A binder for this DUF2971 domain-containing protein from Bacillota had to cover two kinds of surface at once: a greasy patch of helical side chains ringed by charges, and the edge of a β-strand, whose backbone offered hydrogen bonds. The starting design, a 69-residue minibinder, met the patch with its first helix and the edge with its third strand.

Target sequence: MRLFHVSEEKDIKVFEPRTPYRKDIDQSKGMVWAISEERIMNFLTPRNCPRVVYHKRSDSTSEDVEKYMGKRDLNAVMAIEQKWFKEIIDTKLYIYEFDTENFELQDENAGYYISYKTQIPVKVTEIDDLFQELFKRNIEVRLVPSLWYLFDEIKESSLGYSMCRMGFAQDREK

Starting design: MKTLEEMVKKAKKTVKEVLENQEEYTEDKPVGGVERNPEYQVIVRVERDPDGKLIVSMFFLHADEAEKL

Folding the sequences together gives this model.
């Protein structure tokens, strides 16, 4: 198992535990958050970029897989609004890898792990080109006019999905 | 033979052109960015959503998969 933190900030040397922003999580302890290798693609976007990412699950229907992912053996599809295209091109990311010692599972579906201890990255990888990285991971990128139509359909489908930063998406059409 | 970097750069240029000239892309088919490499292709594809609005897909297609399409 490999654990990571994705950031636009270069040269983070130390990750100190911090009180979580989410109120539904214990506020009495500082935490360092990490993402699993399986789910890291959900964060290969510019900061605040809204996206709908979906993938095949073992219990997904053949109809939904063909409808939304086609006949290709994709790891996932990432849908992003067309207005973000230039920002994606201009964005560089840094992937900080952690030793898994002292991390525990927080959310299996989202692939989130937490540690209550200071973490020092064991490796840092610069991502100069987000499209190149996504393609190497066998992820299709869809540039859509608005995310809300796909959001509604994928939410009712048999596929697995992650929907991030939807508050930054364009308003729903009438 | 082109590198992945060169193929992705060309695909980005194609996507920009498509987005700036949407009315010229009326069919559901591959457009530009298709490159030959013994291991893979980078593809740009255009299609329409149910409201008739443009969707632009970008993806990496391995040589094994290309034979199935």
């Amino acid at each position: 198992m490999r654990l990571f933190h994705v950031s636009e900030e270069k040269d983070i040397k130390v990750f100190e535990p911090r009180t979580p922003y989410r109120k539904d999580i214990d506020q009495s302890k500082g935490m360092v958050w990490a993402i699993s290798e399986e789910r890291i693609m959900n964060f290969l976007t510019p900061r605040n970029c809204p996206r709908v990412v979906y993938h095949k699950r073992s219990d997904s229907t053949s109809e939904d897989v063909e409808k939304y992912m086609g006949k290709r053996d994709l790891n996932a599809v990432m849908a992003i609004e067309q207005k973000w295209f230039k920002e994606i091109i201009d964005t560089k990311l840094y992937i900080y890898e952690f030793d898994t010692e002292n991390f525990e599972l927080q959310d299996e579906n989202a692939g989130y792990y937490i540690s209550y201890k200071t973490q020092i990255p064991v490796k840092v990888t610069e991502i100069d080109d987000l499209f190149q990285e996504l393609f190497k991971r066998n992820i299709e990128v869809r540039l859509v006019p608005s995310l809300w139509y796909l959001f509604d359909e994928i939410k009712e489908s048999s596929l697995g999905y992650s929907m991030c930063r939807m508050g930054f998406a364009q308003d729903r059409e009438k | 033979m082109k590198t992945l970097e060169e193929m992705v750069k060309k695909a980005k240029k194609t996507v920009k052109e498509v987005l700036e000239n949407q009315e010229e892309y009326t069919e559901d088919k591959p457009v530009g960015g298709v490159e030959r490499n013994p291991e893979y292709q980078v593809i740009v594809r255009v299609e329409r959503d149910p409201d008739g609005k443009l969707i632009v897909s970008m993806f990496f297609l391995h040589a094994d998969e290309a034979e199935k399409l």

Every structure and every effect on binding described here was computed, not measured.

The first candidate combined K12F, F59Q and L61E. Binder Lys12, in the first helix, had lain against target Ile89 and Phe131 and formed a salt bridge with Asp129. On the third strand, Phe59 had covered target Arg72 and Glu140, while Leu61 grazed Arg72. Following these substitutions, the target was predicted to be bound worse than by the starting design. Glu61 paired with Arg72 and Phe12 reached target Phe85, but these gains apparently did not repay losses that included the Asp129 bridge and the cover at position 59 over Arg72.

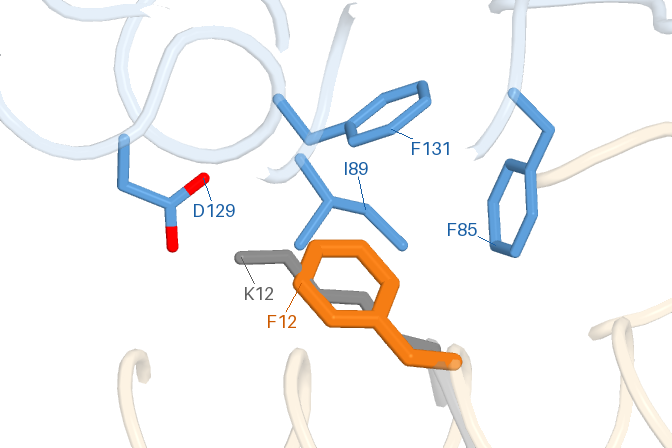
K12F beside target Phe85, Ile89, Asp129 and Phe131, with the old side chain gray, the new one orange and the target's residues blue. Dashes in these pictures mark polar contacts in a single prediction; some don't hold up in repeat predictions, and the text doesn't count them.

L19N, K53A and F59Y came next. Binder Leu19, in the first helix, had rested on target Gln82 and Phe85, Lys53 on the third strand had met Pro145 and Glu173, and Phe59 had covered Arg72 and Glu140. The variant was expected to bind less tightly than the starting design. Tyr59 kept its contacts and Ala53 lost the salt bridge, while Asn19 hydrogen-bonded to Gln82 but left Phe85, plausibly a poor exchange beside an aromatic ring.

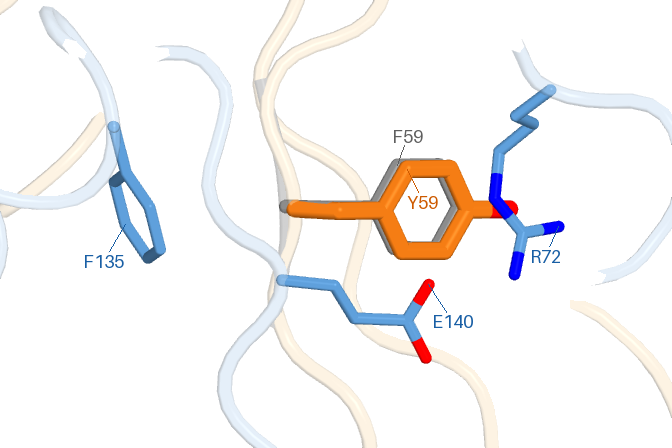
F59Y with target Arg72, Phe135 and Glu140.

Another candidate carried D51E, M58L and K68L. Binder Met58 had bonded through its backbone to target Val141 and laid its side chain on Phe131 and Phe135, whereas Asp51, in a loop, and Lys68, in the second helix, had no steady partners. Introducing the three raised the predicted affinity, and this design became the current lead. Leu58 added target Leu143 to its contacts, Leu68 settled against Lys71 and Arg72, and Glu51 stayed free. Either leucine may have helped by burying more nonpolar surface, even though binder Glu65 lost a hydrogen bond to target Asp73.

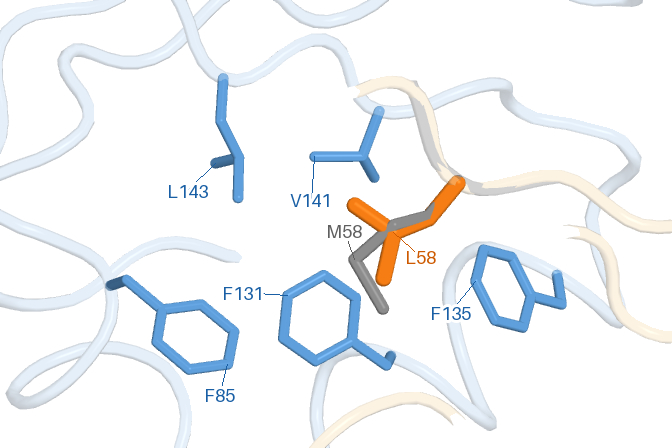
M58L among target Phe85, Phe131, Phe135, Val141 and Leu143.

L19I, I55T and F60Q were then tried on this lead. Binder Leu19 had touched target Gln82 and Phe85, Ile55 had skimmed the target strand, and Phe60 had contacted Phe135 and bonded through its backbone to Arg72. The modelled result was essentially no change in binding, and the lead was retained. All three replacements kept these contacts, as might be expected of a leucine isomer, a lightly engaged position and a main-chain bond.

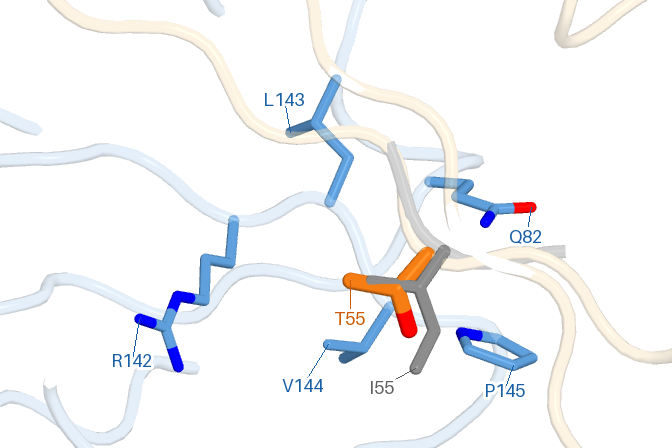
I55T with target Gln82, Arg142, Leu143, Val144 and Pro145.

V8P, L19N and K53P replaced binder Val8, which sat in the first helix against target Gln132 and Phe135, along with Leu19 on Gln82 and Phe85 and Lys53 on Pro145. Computed affinity decreased sharply relative to the current lead. No reliable complex emerged. Proline lacks the amide hydrogen that helices and sheets use, so a disturbed fold was one possible cause.

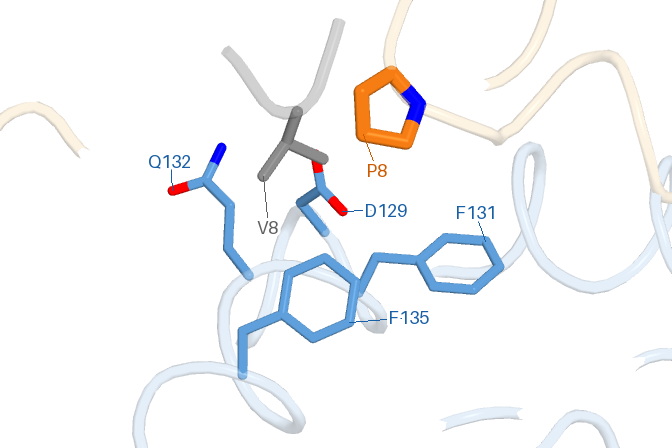
V8P, laid onto the earlier design's pose, with target Asp129, Phe131, Gln132 and Phe135.

L4Q, V8Y and L19Y all fell along the first helix, where binder Leu4 had met target Gln132 and Lys136, Val8 had met Gln132 and Phe135, and Leu19 had met Gln82 and Phe85. Following them, the target was predicted to be bound far worse than by the current lead. The binder could not be placed with confidence; two bulky rings may have kept the helix from seating.

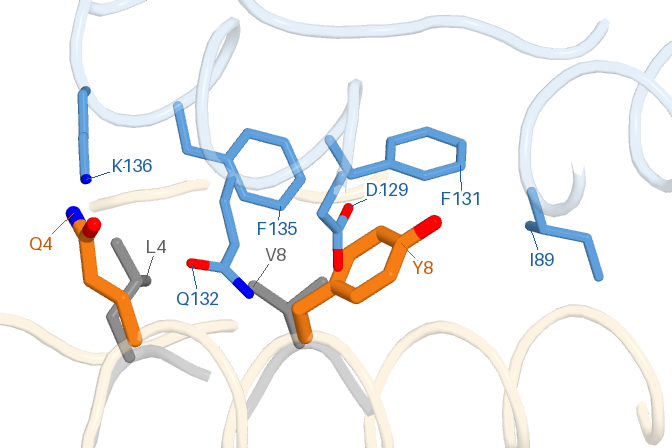
V8Y and L4Q, laid onto the earlier design's pose, with target Ile89, Asp129, Phe131, Gln132, Phe135 and Lys136.

In the candidate with V15L, L19A and L61I, the binder's outgoing Val15 and Leu19 had shared target Phe85, and Leu61 had only brushed Arg72. This variant was expected to bind much less tightly than the current lead. The pose was again uncertain, leaving no contacts to interpret, although enlarging one helical side chain while shortening its neighbour could have spoiled the fit around Phe85.

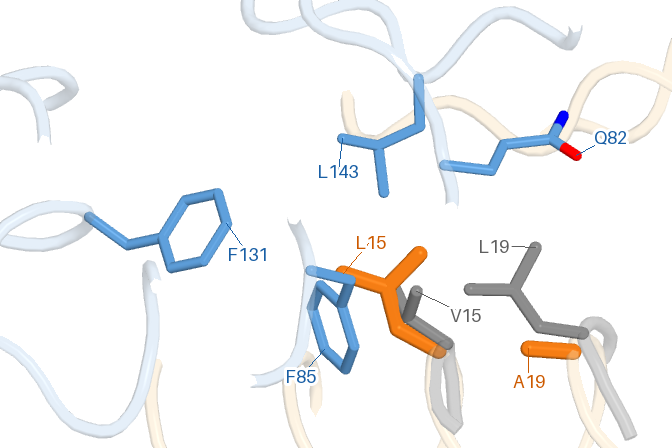
V15L and L19A, laid onto the earlier design's pose, with target Gln82, Phe85, Phe131 and Leu143.

V8W, Q22S and E47V removed binder Val8 from target Gln132 and Phe135, the loop residue Gln22 from the fringe of Gln82, and the second strand's Glu47 from a salt bridge with Arg142. Introducing them greatly lowered the predicted affinity. Ser22 and Val47 found no partners. Trp8 additionally reached target Asp129 and Phe131, but binder Leu4, Lys12 and Val42 each lost a contact, suggesting that the large ring displaced its neighbours.

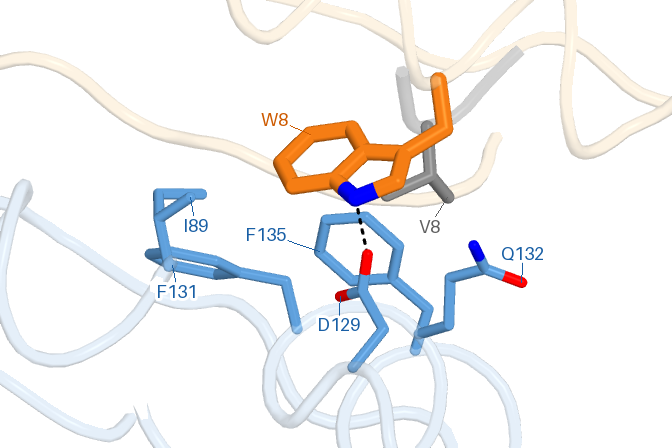
V8W with target Ile89, Asp129, Phe131, Gln132 and Phe135.

L4I, K16L and L58W followed. Binder Leu4 had spanned target Gln132 and Lys136, Lys16 had grazed Phe85, and Leu58 had nestled among Phe131, Phe135 and Leu143. The modelled result was a loss of binding. Ile4 gave up Lys136, and Leu16 engaged target Phe85 and Lys86. Trp58 gained Phe85 and Val141 but lost Leu143, while binder Lys12 came away from Phe131, so crowding was a plausible explanation.

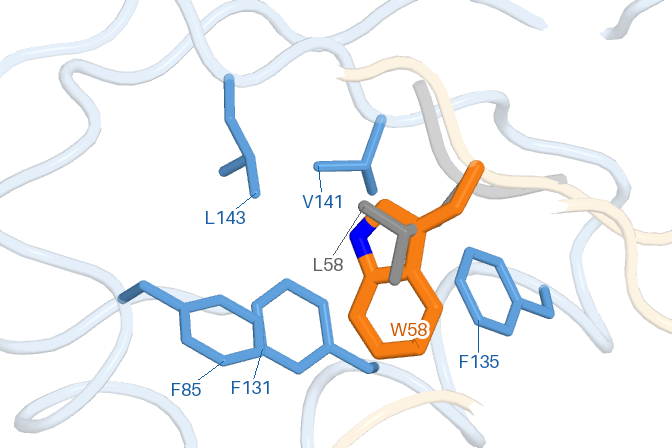
L58W among target Phe85, Phe131, Phe135, Val141 and Leu143.

K53N, F59M and F60A altered the third strand, where binder Lys53 had touched target Pro145, Phe59 had covered Arg72 and Glu140, and Phe60 had met Arg72 and Phe135. Computed affinity roughly matched that of the current lead, which stayed in place. Each new residue preserved these contacts, including the backbone bond to Arg72, implying that neither aromatic ring was essential.

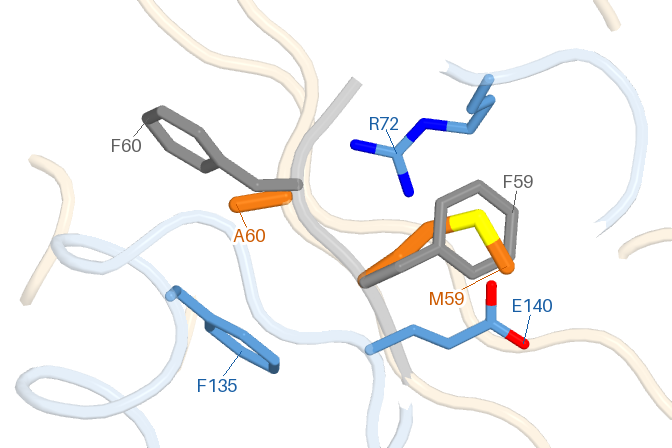
F59M and F60A with target Arg72, Phe135 and Glu140.

K10L, V15A and A66I affected both helices. Of the original binder residues, only Val15 had a steady partner, target Phe85. Following these substitutions, the target was predicted to be bound better, and the candidate became the current lead. Ala15 still touched Phe85, while Leu10 and Ile66 stayed off the interface. The contacts did not explain the gain; closer seating of the helix or a steadier binder fold might have contributed.

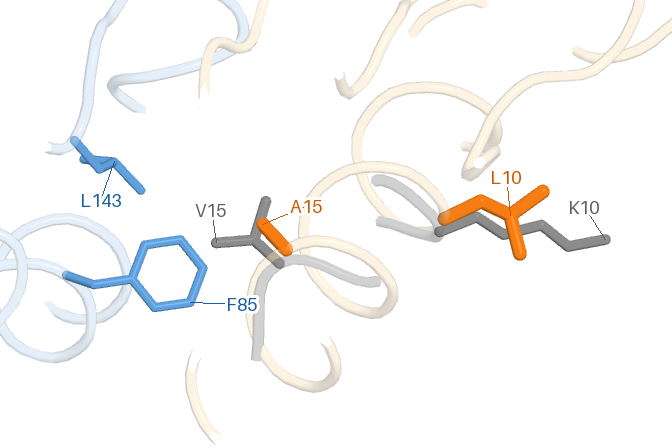
V15A and K10L with target Phe85 and Leu143.

Q22H, L54I and L68K were made on the new lead, in which binder Gln22 and the backbone of Leu54 both hydrogen-bonded to target Gln82, and Leu68 lay on Lys71 and Arg72. The variant was expected to bind less tightly. Ile54 kept the backbone bond, but His22 and Lys68 made no lasting contact. The lost Gln82 bond may have mattered, as may the return of a positive charge near two basic target residues.

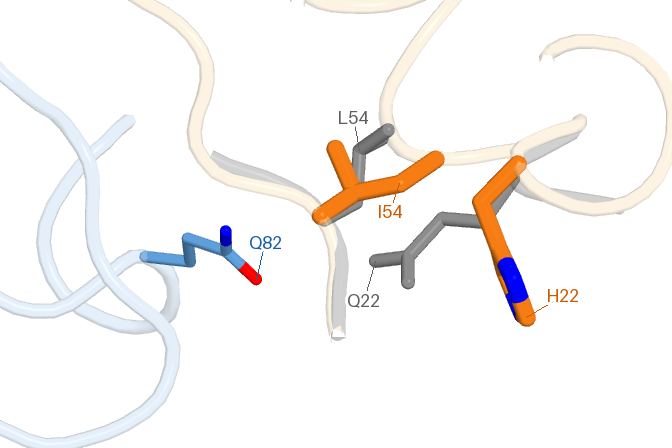
L54I and Q22H with target Gln82.

V8I, L19I and L54K changed binder Val8 at target Gln132 and Phe135, Leu19 at Gln82 and Phe85, and Leu54 with its backbone bond to Gln82. Introducing them lowered the predicted affinity. The substituted positions kept their partners, but binder Leu4 left Gln132 and Lys136, and Val56 left Leu143. Since Ile19 had been tolerated earlier, suspicion fell on Lys54 or on the extra bulk of Ile8.

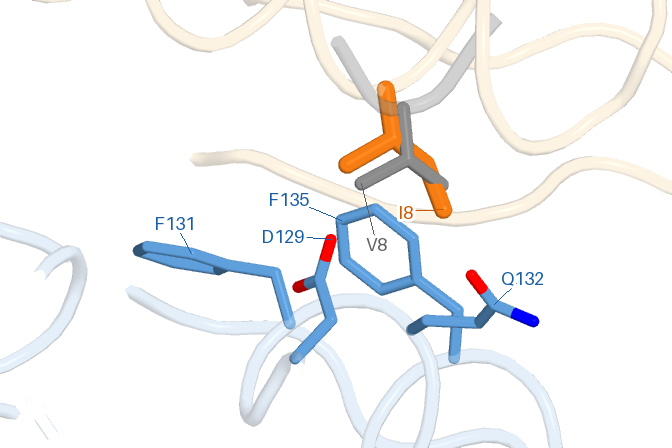
V8I with target Asp129, Phe131, Gln132 and Phe135.

L4M, Q22F and S57L replaced binder Leu4 on target Gln132 and Lys136, Gln22 with its bond to Gln82, and Ser57, which lay lightly along the target strand. The modelled result was a large loss of binding. Met4 retained only Gln132, Leu57 met target Arg142, and Phe22 touched Gln82 but could not hydrogen-bond to it. That missing bond, and the departure of binder Leu68 from Lys71 and Arg72, may both have contributed.

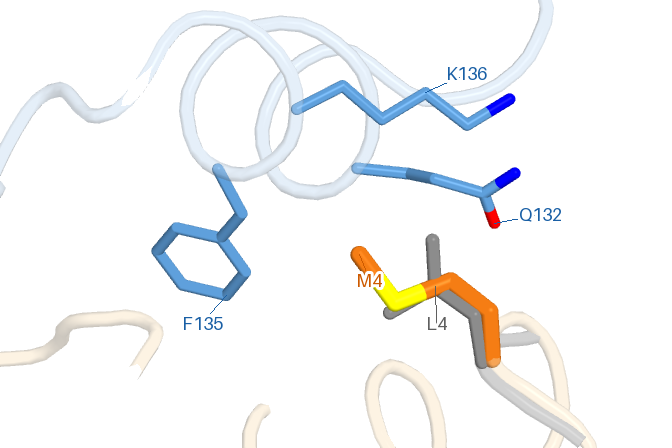
L4M with target Gln132, Phe135 and Lys136.

L4T, S57L and F60L took away binder Leu4 at target Gln132 and Lys136, the lightly engaged Ser57, and Phe60 at Arg72 and Phe135. Computed affinity approximately matched that of the current lead, which was kept. Thr4 held only Gln132, Leu57 again met Arg142, and Leu60 preserved its contacts. Neither Leu57 nor the loss of Lys136 therefore seemed sufficient to explain the preceding decline, which pointed tentatively to Phe22.

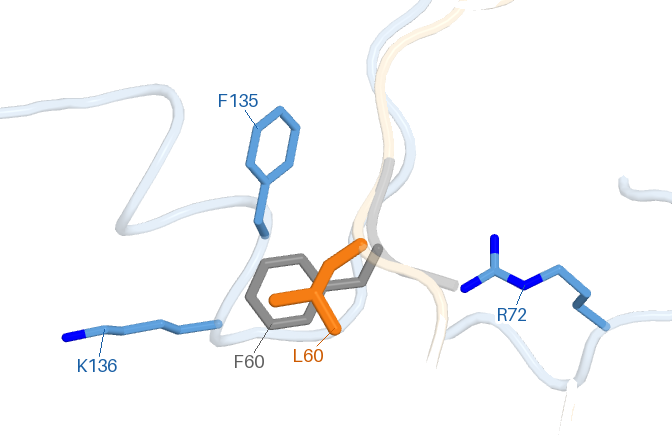
F60L with target Arg72, Phe135 and Lys136.

The best design overall carried D51E, M58L and K68L together with K10L, V15A and A66I. It was predicted to bind better than the starting design, with a confidently modelled interface.

Final design: MKTLEEMVKLAKKTAKEVLENQEEYTEDKPVGGVERNPEYQVIVRVERDPEGKLIVSLFFLHADEIELL

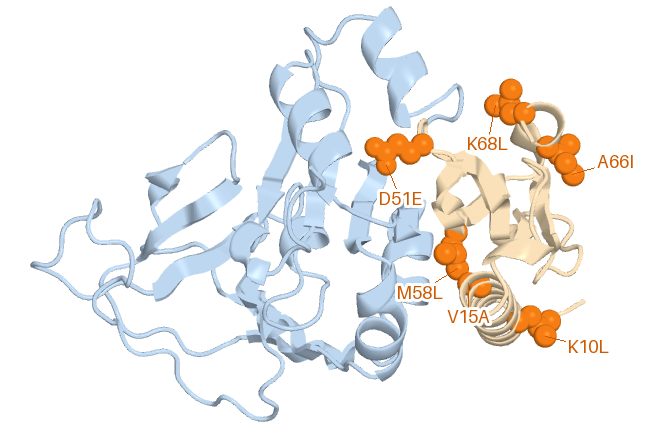
The final complex, with the target pale blue, the binder pale orange and the side chains that differ from the start as orange spheres.

Because substitutions always came in groups, preferences at single positions remained inferences. The predictions favored compact aliphatic side chains against target Phe85, Phe131 and Phe135: valine at binder position 8, alanine at 15, leucine or isoleucine at 19 and leucine at 58. They also favored backbone pairing of binder positions 56 and 58 with target Leu143 and Val141, and, at the rim, binder Lys12 by target Asp129, Gln22 by Gln82, and Leu68 against Lys71 and Arg72. Position 60, held by its backbone, accepted varied side chains, and position 59 accepted methionine in place of phenylalanine. The changes to avoid, on this evidence, were large rings at 8 and 58, polar or much smaller residues at 19, loss of the amide at 22, and proline in the contacting helix or strand.